Editing an antibody Fv against a sesame pentatricopeptide repeat protein

The target is a pentatricopeptide repeat-containing protein from Sesamum, possibly a single domain of it: MRELGLMRDLLSYNHVLGLYASDGRYKDAVATFDEMLKSLIKPDDSTFKSLGIILLKCGVPKNAIEKLELIRKEDTERGLQAWTSTLSSVIDMDDDVTDDDV

The starting Fv, numbered sequentially along each chain, is: VH: EVQLVESGGGLVQPGGSLRLSCAASGFSVSRNPIHWVRQAPGKGLEWVASIDPIVDDEYYADSVKGRFTISADTSKNTAYLQMNSLRAEDTAVYYCARLKFYIDGSGRKMRAYWGQGTLVTVSS VL: DIQMTQSPSSLSASVGDRVTITCRASQSINYLLAWYQQKPGKAPKLLIYSYNTLASGVPSRFSGSRSGTDFTLTISSLQPEDFATYYCQQDYLLPYTFGQGTKVEIK

Structure prediction before any mutation:
Amino acid sequence: MRELGLMRDLLSYNHVLGLYASDGRYKDAVATFDEMLKSLIKPDDSTFKSLGIILLKCGVPKNAIEKLELIRKEDTERGLQAWTSTLSSVIDMDDDVTDDDV
Amino acid sequence: EVQLVESGGGLVQPGGSLRLSCAASGFSVSRNPIHWVRQAPGKGLEWVASIDPIVDDEYYADSVKGRFTISADTSKNTAYLQMNSLRAEDTAVYYCARLKFYIDGSGRKMRAYWGQGTLVTVSS
Amino acid sequence: DIQMTQSPSSLSASVGDRVTITCRASQSINYLLAWYQQKPGKAPKLLIYSYNTLASGVPSRFSGSRSGTDFTLTISSLQPEDFATYYCQQDYLLPYTFGQGTKVEIK
Repeated sequence: MRELGLMRDLLSYNHVLGLYASDGRYKDAVATFDEMLKSLIKPDDSTFKSLGIILLKCGVPKNAIEKLELIRKEDTERGLQAWTSTLSSVIDMDDDVTDDDV
Repeated sequence: EVQLVESGGGLVQPGGSLRLSCAASGFSVSRNPIHWVRQAPGKGLEWVASIDPIVDDEYYADSVKGRFTISADTSKNTAYLQMNSLRAEDTAVYYCARLKFYIDGSGRKMRAYWGQGTLVTVSS
Repeated sequence: DIQMTQSPSSLSASVGDRVTITCRASQSINYLLAWYQQKPGKAPKLLIYSYNTLASGVPSRFSGSRSGTDFTLTISSLQPEDFATYYCQQDYLLPYTFGQGTKVEIK
């Protein structure tokens, strides 16, 4: 996809997110999630299932992912902040990549 | 440059208390889990405690549950290990560590950052 | 907690030998296993992560493999600087756990 220009609902965002996650395009998946939030589309359980797969592949411990989901179910705003922060930390848009590639 | 510097080790009597500090630079403790790992003289590595500040969760080895408390102070970019009811078997070098996981185009990447350790001796 | 059972506890080998160290997890940890090298008086050094990926700067004589919950670290031709203790560590569930270590001694 990404940015199809026709994404306006939850099902379309979840479909693209799932494709990016299954294809291993995790930065694109996180960007799709960010766009979903900017478009005021509320994520659902399917959204977070896809994001959980990404976090597990990135090395976030399984029980830490389970805690993120528990927080979201109890306090949506706090849960969303925790998920966004965790996703940002593992996708890392900054310089850490250069140390590994050299 | 990512660095972790432990301090606060020393000699303490059984039943006593001690607080270790892990001063971090090059990354924020507010977004990164910090781990404490210890190694008793002549023994292997033992994971002691972890803090995940994003979800406000702490994890402890069974050997220290109820006696040790891990915490972080974001204003000082420092993690702490409060050790209470110390026993002779808690004698060890204590390391703090940060594991950085992320994904690039070639897959999952990991870096491990360790301090140089601080010695805690629990003896009469 | 996930138990990591490492063997042997120690071994003696000559320069040039092939060395194999094994680590078994008490449950599935997926591919999420790291190997560390530690020399006396030093902090552990990451050698391998994700069971078979070499950390930066680690020589190609180090390799890792997996069969189910059994993991293997191999040193294809032992060098004098490889005298150390080696630990496996699972990073699948908190708390993380280490194997008990394997001391590699040069004959």

All structures and binding outcomes here come from computation, not experiment.

1. Heavy-chain I103D+R111L is predicted to weaken binding relative to the starting design, which remains the baseline. In CDR-H3, D103 keeps the isoleucine's backbone hydrogen bond to target V90 and its contact with Y26, but loses C58. L111 gives up a faint contact with the target's acidic tail. A carboxylate may suit this largely nonpolar patch poorly, though either edit could be responsible.

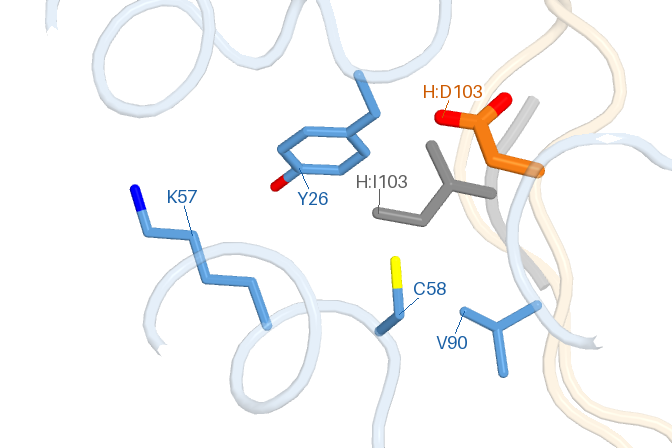
Heavy-chain I103D near target Y26, C58 and V90, with the old side chain gray, the new one orange and target residues blue. Only one of the repeated predictions is pictured each time, with dashes for its possible hydrogen bonds; some don't hold up in repeat predictions, and the text doesn't count them.

2. Light-chain L93F is predicted to be tolerated, without gain, and is not kept. The ring lies against target K62 and N63 just as the leucine does, so extra bulk at this CDR-L3 position seems to add little.

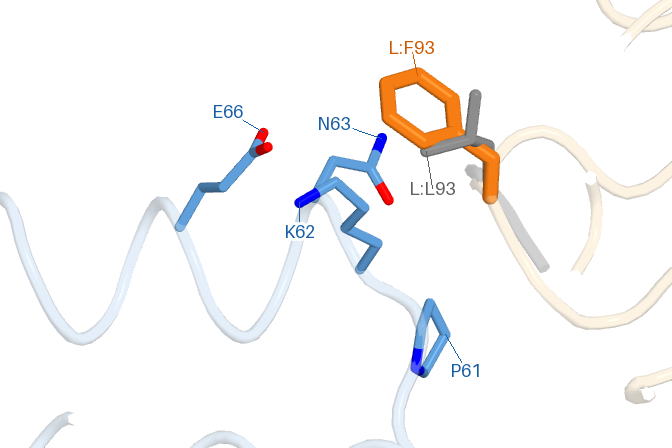
Light-chain L93F beside target P61, K62, N63 and E66.

3. The heavy-chain V55I+K100R+I103V+K109R variant is expected to be a stronger binder and becomes the baseline. In CDR-H2, I55 brings a larger side chain to the same helical target residues, K67, L68 and I71. V103 loses target C58 but hydrogen-bonds through its backbone to D92 as well as V90. R100 gives up the lysine's links to target S89 and D96, while R109 has no lasting contact. Unedited heavy-chain R98 gains a salt bridge to target D99. No single edit can take the credit.

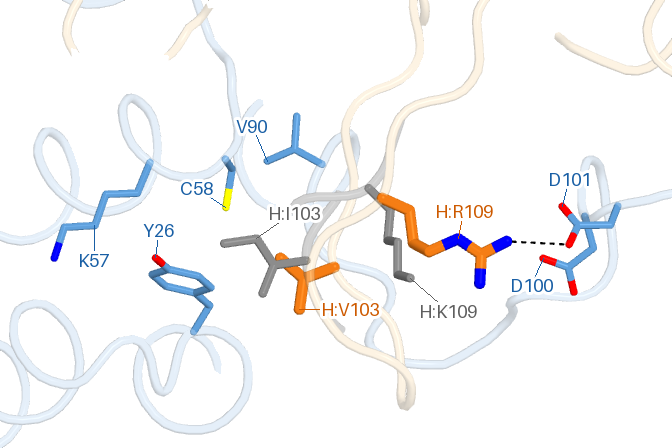
Heavy-chain I103V and K109R with target Y26, C58, V90, D100 and D101.

4. Light-chain Y92R+L93F+L94F+Y96F is predicted to be severely damaging and is dropped. The variant cannot be placed reliably on the target, so its contacts are unknown. In the baseline, these CDR-L3 residues cover target L56 and P61 through N63, with backbone hydrogen bonds from positions 92 and 94. Since L93F alone is neutral, suspicion falls on the other edits.

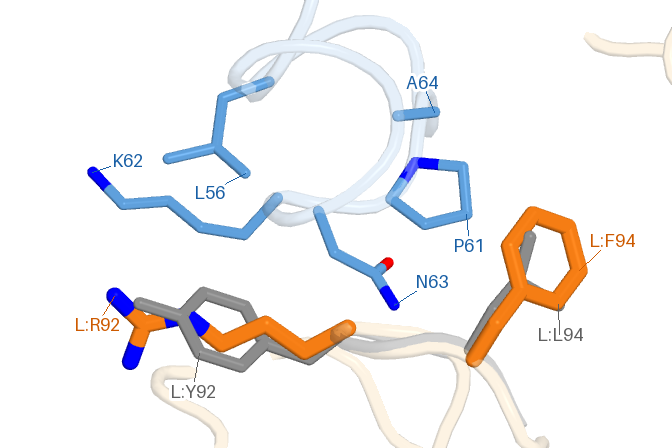
Light-chain Y92R and L94F with target L56, P61, K62, N63 and A64.

5. With light-chain L93M, predicted binding is essentially unchanged, and the baseline stays. Methionine meets target K62 and N63 as leucine and phenylalanine do, suggesting a permissive position. Some CDR-H3 contacts change, including loss of the heavy-chain R98 bridge to target D99, at no apparent net cost.

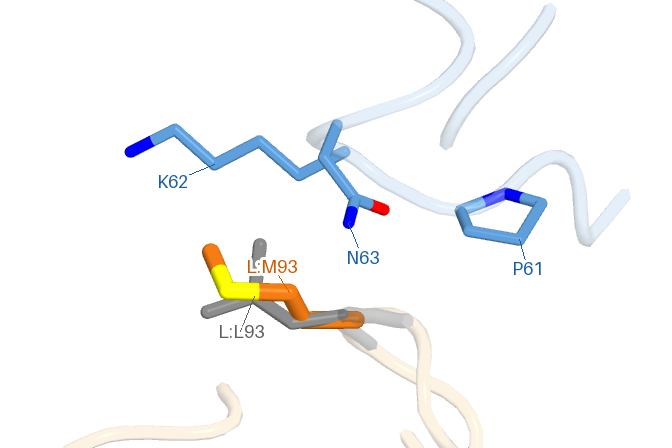
Light-chain L93M beside target P61, K62 and N63.

6. Light-chain Y31W+S56K is predicted to be tolerated but no better, and is set aside. In CDR-L1, W31 trades a hydrogen bond to the target K57 backbone for packing against L56 and K57. In CDR-L2, K56 forms a new salt bridge to target D100, while heavy-chain R111 replaces R98 as the partner of target D99. Exposed ion pairs may be worth little here.

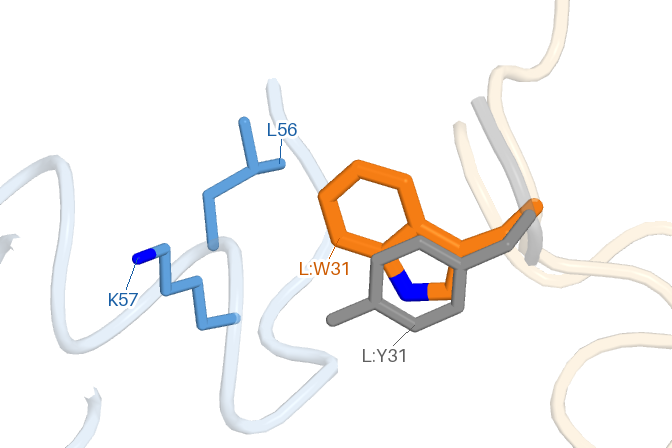
Light-chain Y31W beside target L56 and K57.

7. Reverting with heavy-chain R109K leaves predicted binding about the same, so arginine stays. Neither side chain holds the target steadily, and K109R probably contributes little to variant 3. The backbone bond from heavy-chain V103 to target D92 also disappears, so it seems dispensable.

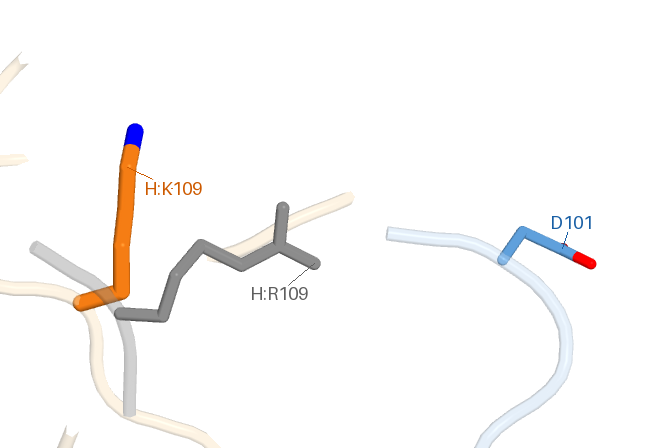
Heavy-chain R109K with target D101.

8. Heavy-chain Y59W is predicted to be neutral and is not adopted. The CDR-H2 tyrosine only grazes target N63, A64 and K67, whereas tryptophan rests against A64. That small patch at the rim apparently offers little.

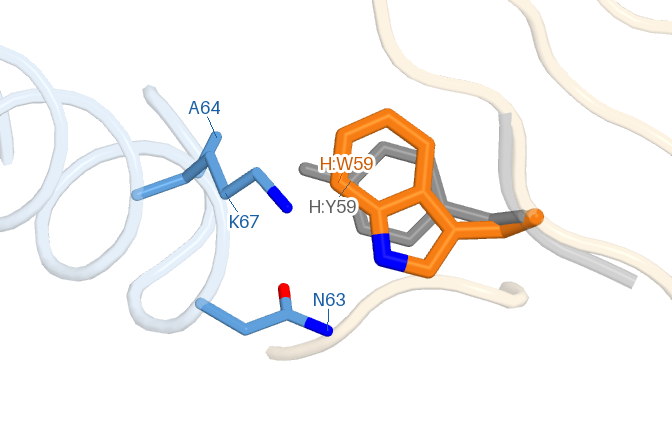
Heavy-chain Y59W near target N63, A64 and K67.

9. Heavy-chain R98K+Y102P+V103L with light-chain L94T is expected to give a weaker binder, leaving the baseline in place. The Fv shifts, and K98 lacks the arginine's bridge to target D99. P102 still meets target V90, but L103 loses Y26 and the backbone bonds to V90 and D92. Proline, rigid and without an amide hydrogen, may distort this stretch. Light-chain T94 adds a hydrogen bond to target N63 but gives up P61.

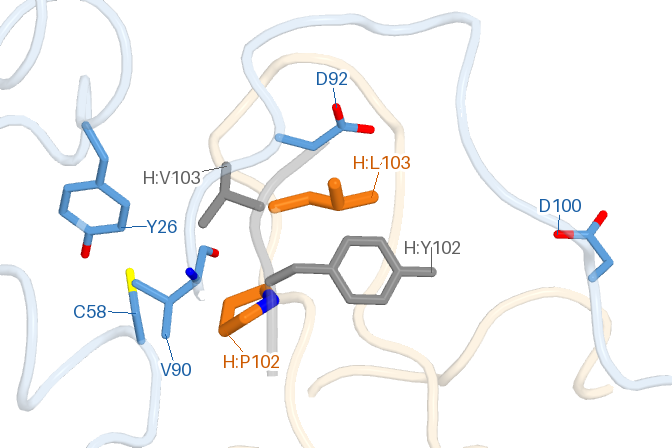
Heavy-chain V103L and Y102P with target Y26, C58, V90, D92 and D100.

10. Light-chain S56W is predicted to strengthen binding and is carried forward. Neither serine nor tryptophan makes a persistent target contact here, so direct contacts do not explain the gain. The Fv repositions, bringing heavy-chain R31, I54 and Y102 against target S89, T86 and C58, respectively, while contacts with target A82, G59 and D99 lapse. The benefit may be indirect.

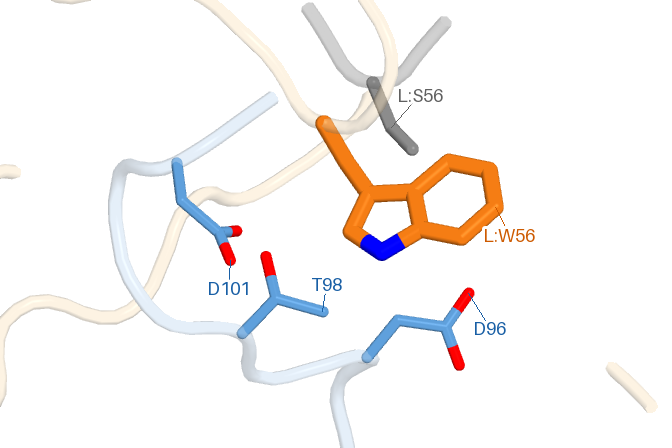
Light-chain S56W with target D96, T98 and D101.

11. A much weaker binder is expected from light-chain L32A+L94P, which is discarded. Alanine no longer reaches target L56, which the CDR-L1 leucine touches. P94 loses target P61 and, though still against N63, lacks the backbone hydrogen bond to it. The Fv moves, and new heavy-chain contacts apparently fail to compensate for the lost nonpolar packing and backbone pairing.

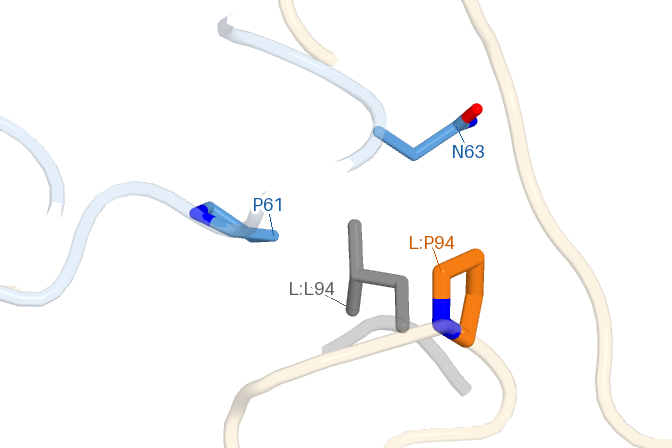
Light-chain L94P beside target P61 and N63.

12. Heavy-chain R100S+D104E+R108W plus light-chain L94I is predicted to weaken binding sharply and is not kept. No dependable arrangement of the complex emerges. In the baseline, heavy-chain R100 now hydrogen-bonds to target S89 and lies along V90 and M93, a reach serine probably cannot match. Heavy-chain D104 and R108 make only glancing contacts, while light-chain L94 holds target P61 and N63. The cause remains unresolved.

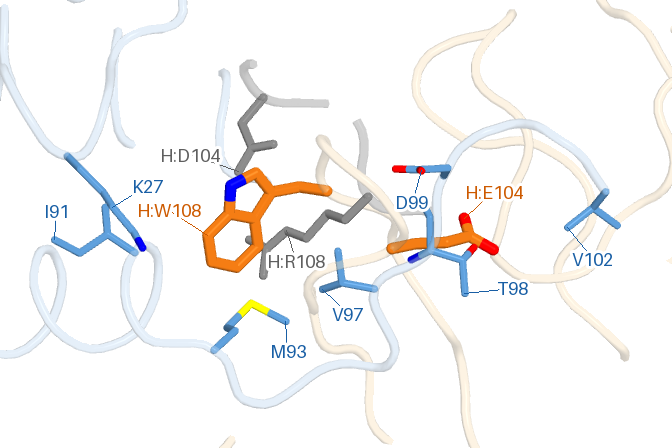
Heavy-chain R108W and D104E near target K27, I91, M93 and V97, with the variant overlaid on the earlier pose.

13. Heavy-chain Y102F with light-chain L93M is predicted to be advantageous, and both enter the baseline. F102 loses the tyrosine's packing and hydrogen bond with target V90, but keeps Y26, C58 and M93 and adds K57. Light-chain M93 retains only target K62, and heavy-chain R31 gains target D92. As L93M is neutral on an earlier baseline, Y102F is the likelier contributor, perhaps because this mostly nonpolar site prefers a ring without a hydroxyl.

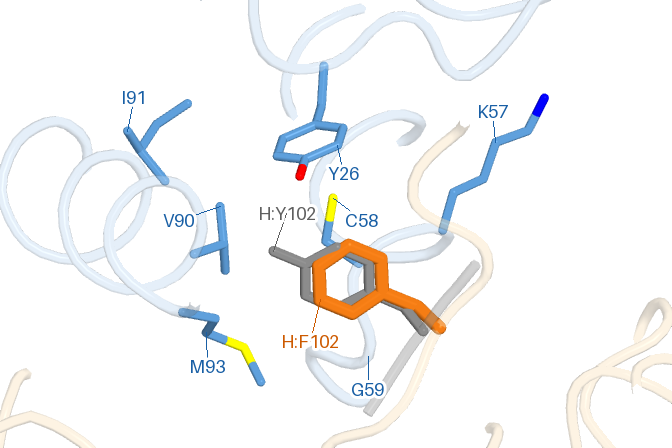
Heavy-chain Y102F among target Y26, K57, C58, V90 and M93.

14. Heavy-chain R98H with light-chain W56R is predicted to be highly damaging, and the baseline stands. H98 loses the salt bridge that arginine now makes to target D96. Light-chain W56, by this stage against target D100 and hydrogen-bonded to its backbone and to D101, gives way to an arginine that merely brushes D101 and V102. The Fv also shifts. Positive charge alone seems not to secure this acidic tail.

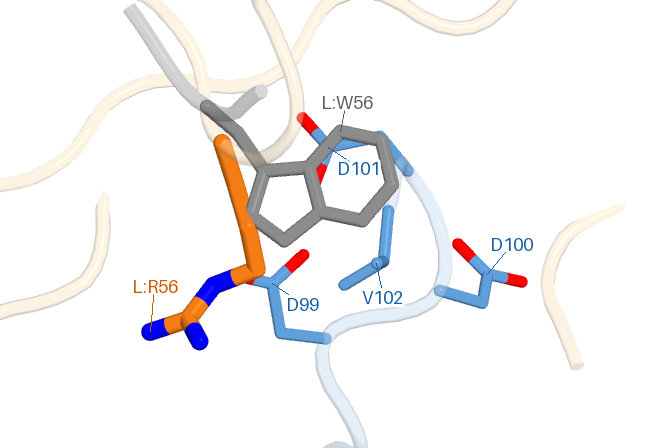
Light-chain W56R near target D99, D100, D101 and V102.

15. Predicted binding weakens greatly with heavy-chain F101S+R108F, so neither edit is retained. R108 bridges to target D94 and touches V97 in the baseline, whereas F108 lies against K57 and C58 in a shifted complex. Position 101 makes only faint contacts either way, though its ring might support CDR-H3. Loop disruption and the lost salt bridge are both plausible causes.

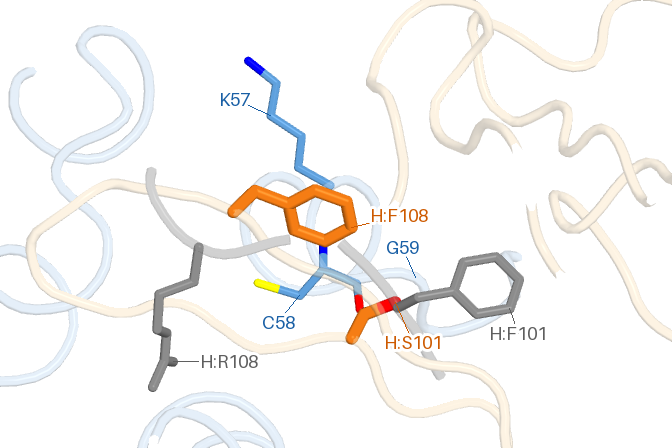
Heavy-chain R108F and F101S near target K57, C58 and G59, with the old binder overlaid on the new pose.

16. Heavy-chain Y59I with light-chain D91M is expected to yield a stronger binder and becomes the baseline. I59 drops the tyrosine's slight contact with target N63 and A64, and light-chain position 91 has no lasting contact before or after. Heavy-chain D56 gains a salt bridge to target R78, while heavy-chain R31 loses its packing against target D92. The edited residues' own contacts do not explain the improvement.

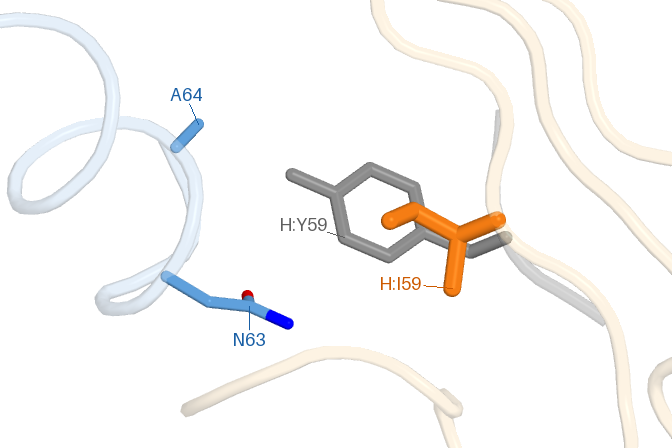
Heavy-chain Y59I near target N63 and A64.

Variant 16 is the best overall, with a confidently modelled interface and much stronger predicted binding than the start. It carries heavy-chain V55I+Y59I+K100R+Y102F+I103V+K109R and light-chain S56W+D91M+L93M.

Its sequence is: VH: EVQLVESGGGLVQPGGSLRLSCAASGFSVSRNPIHWVRQAPGKGLEWVASIDPIIDDEIYADSVKGRFTISADTSKNTAYLQMNSLRAEDTAVYYCARLRFFVDGSGRRMRAYWGQGTLVTVSS VL: DIQMTQSPSSLSASVGDRVTITCRASQSINYLLAWYQQKPGKAPKLLIYSYNTLAWGVPSRFSGSRSGTDFTLTISSLQPEDFATYYCQQMYMLPYTFGQGTKVEIK

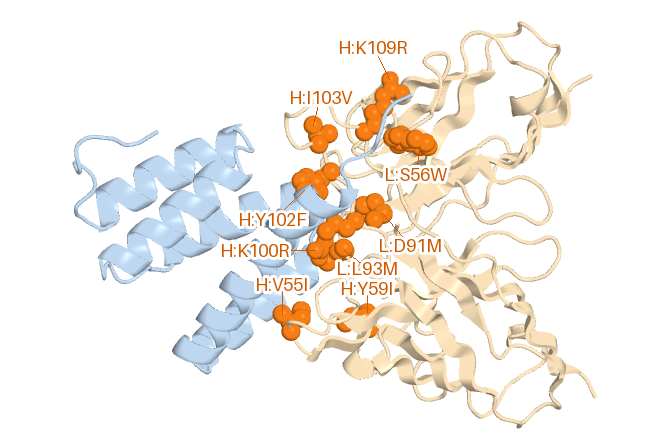
The final complex, with the target pale blue, the binder pale orange and side chains that differ from the start as orange spheres.

The predictions favor a nonpolar center: aliphatic heavy-chain I54 and I55 against the target helices bearing A82, S85, L68 and I71, and aromatic F102 against target Y26, C58, V90 and M93. Around it, heavy-chain D56 and D57 pair with target R78 and K67, while heavy-chain R31, R108 and R100 reach target D92, D94 and S89, respectively. On the light chain, they favor L32 and Y92 against target L56, L94 and Y96 against target P61, backbone bonds to target K62 and N63, and tryptophan at 56 by the acidic tail. Light-chain 93 accepts several hydrophobic side chains.

The predictions argue against replacing light-chain L94 or heavy-chain R98, R100 and R108, shrinking light-chain L32, or placing proline at heavy-chain 102 or aspartate at 103, although these warnings all come from combined edits. Added bulk or salt bridges at the rim bring no dependable predicted gain.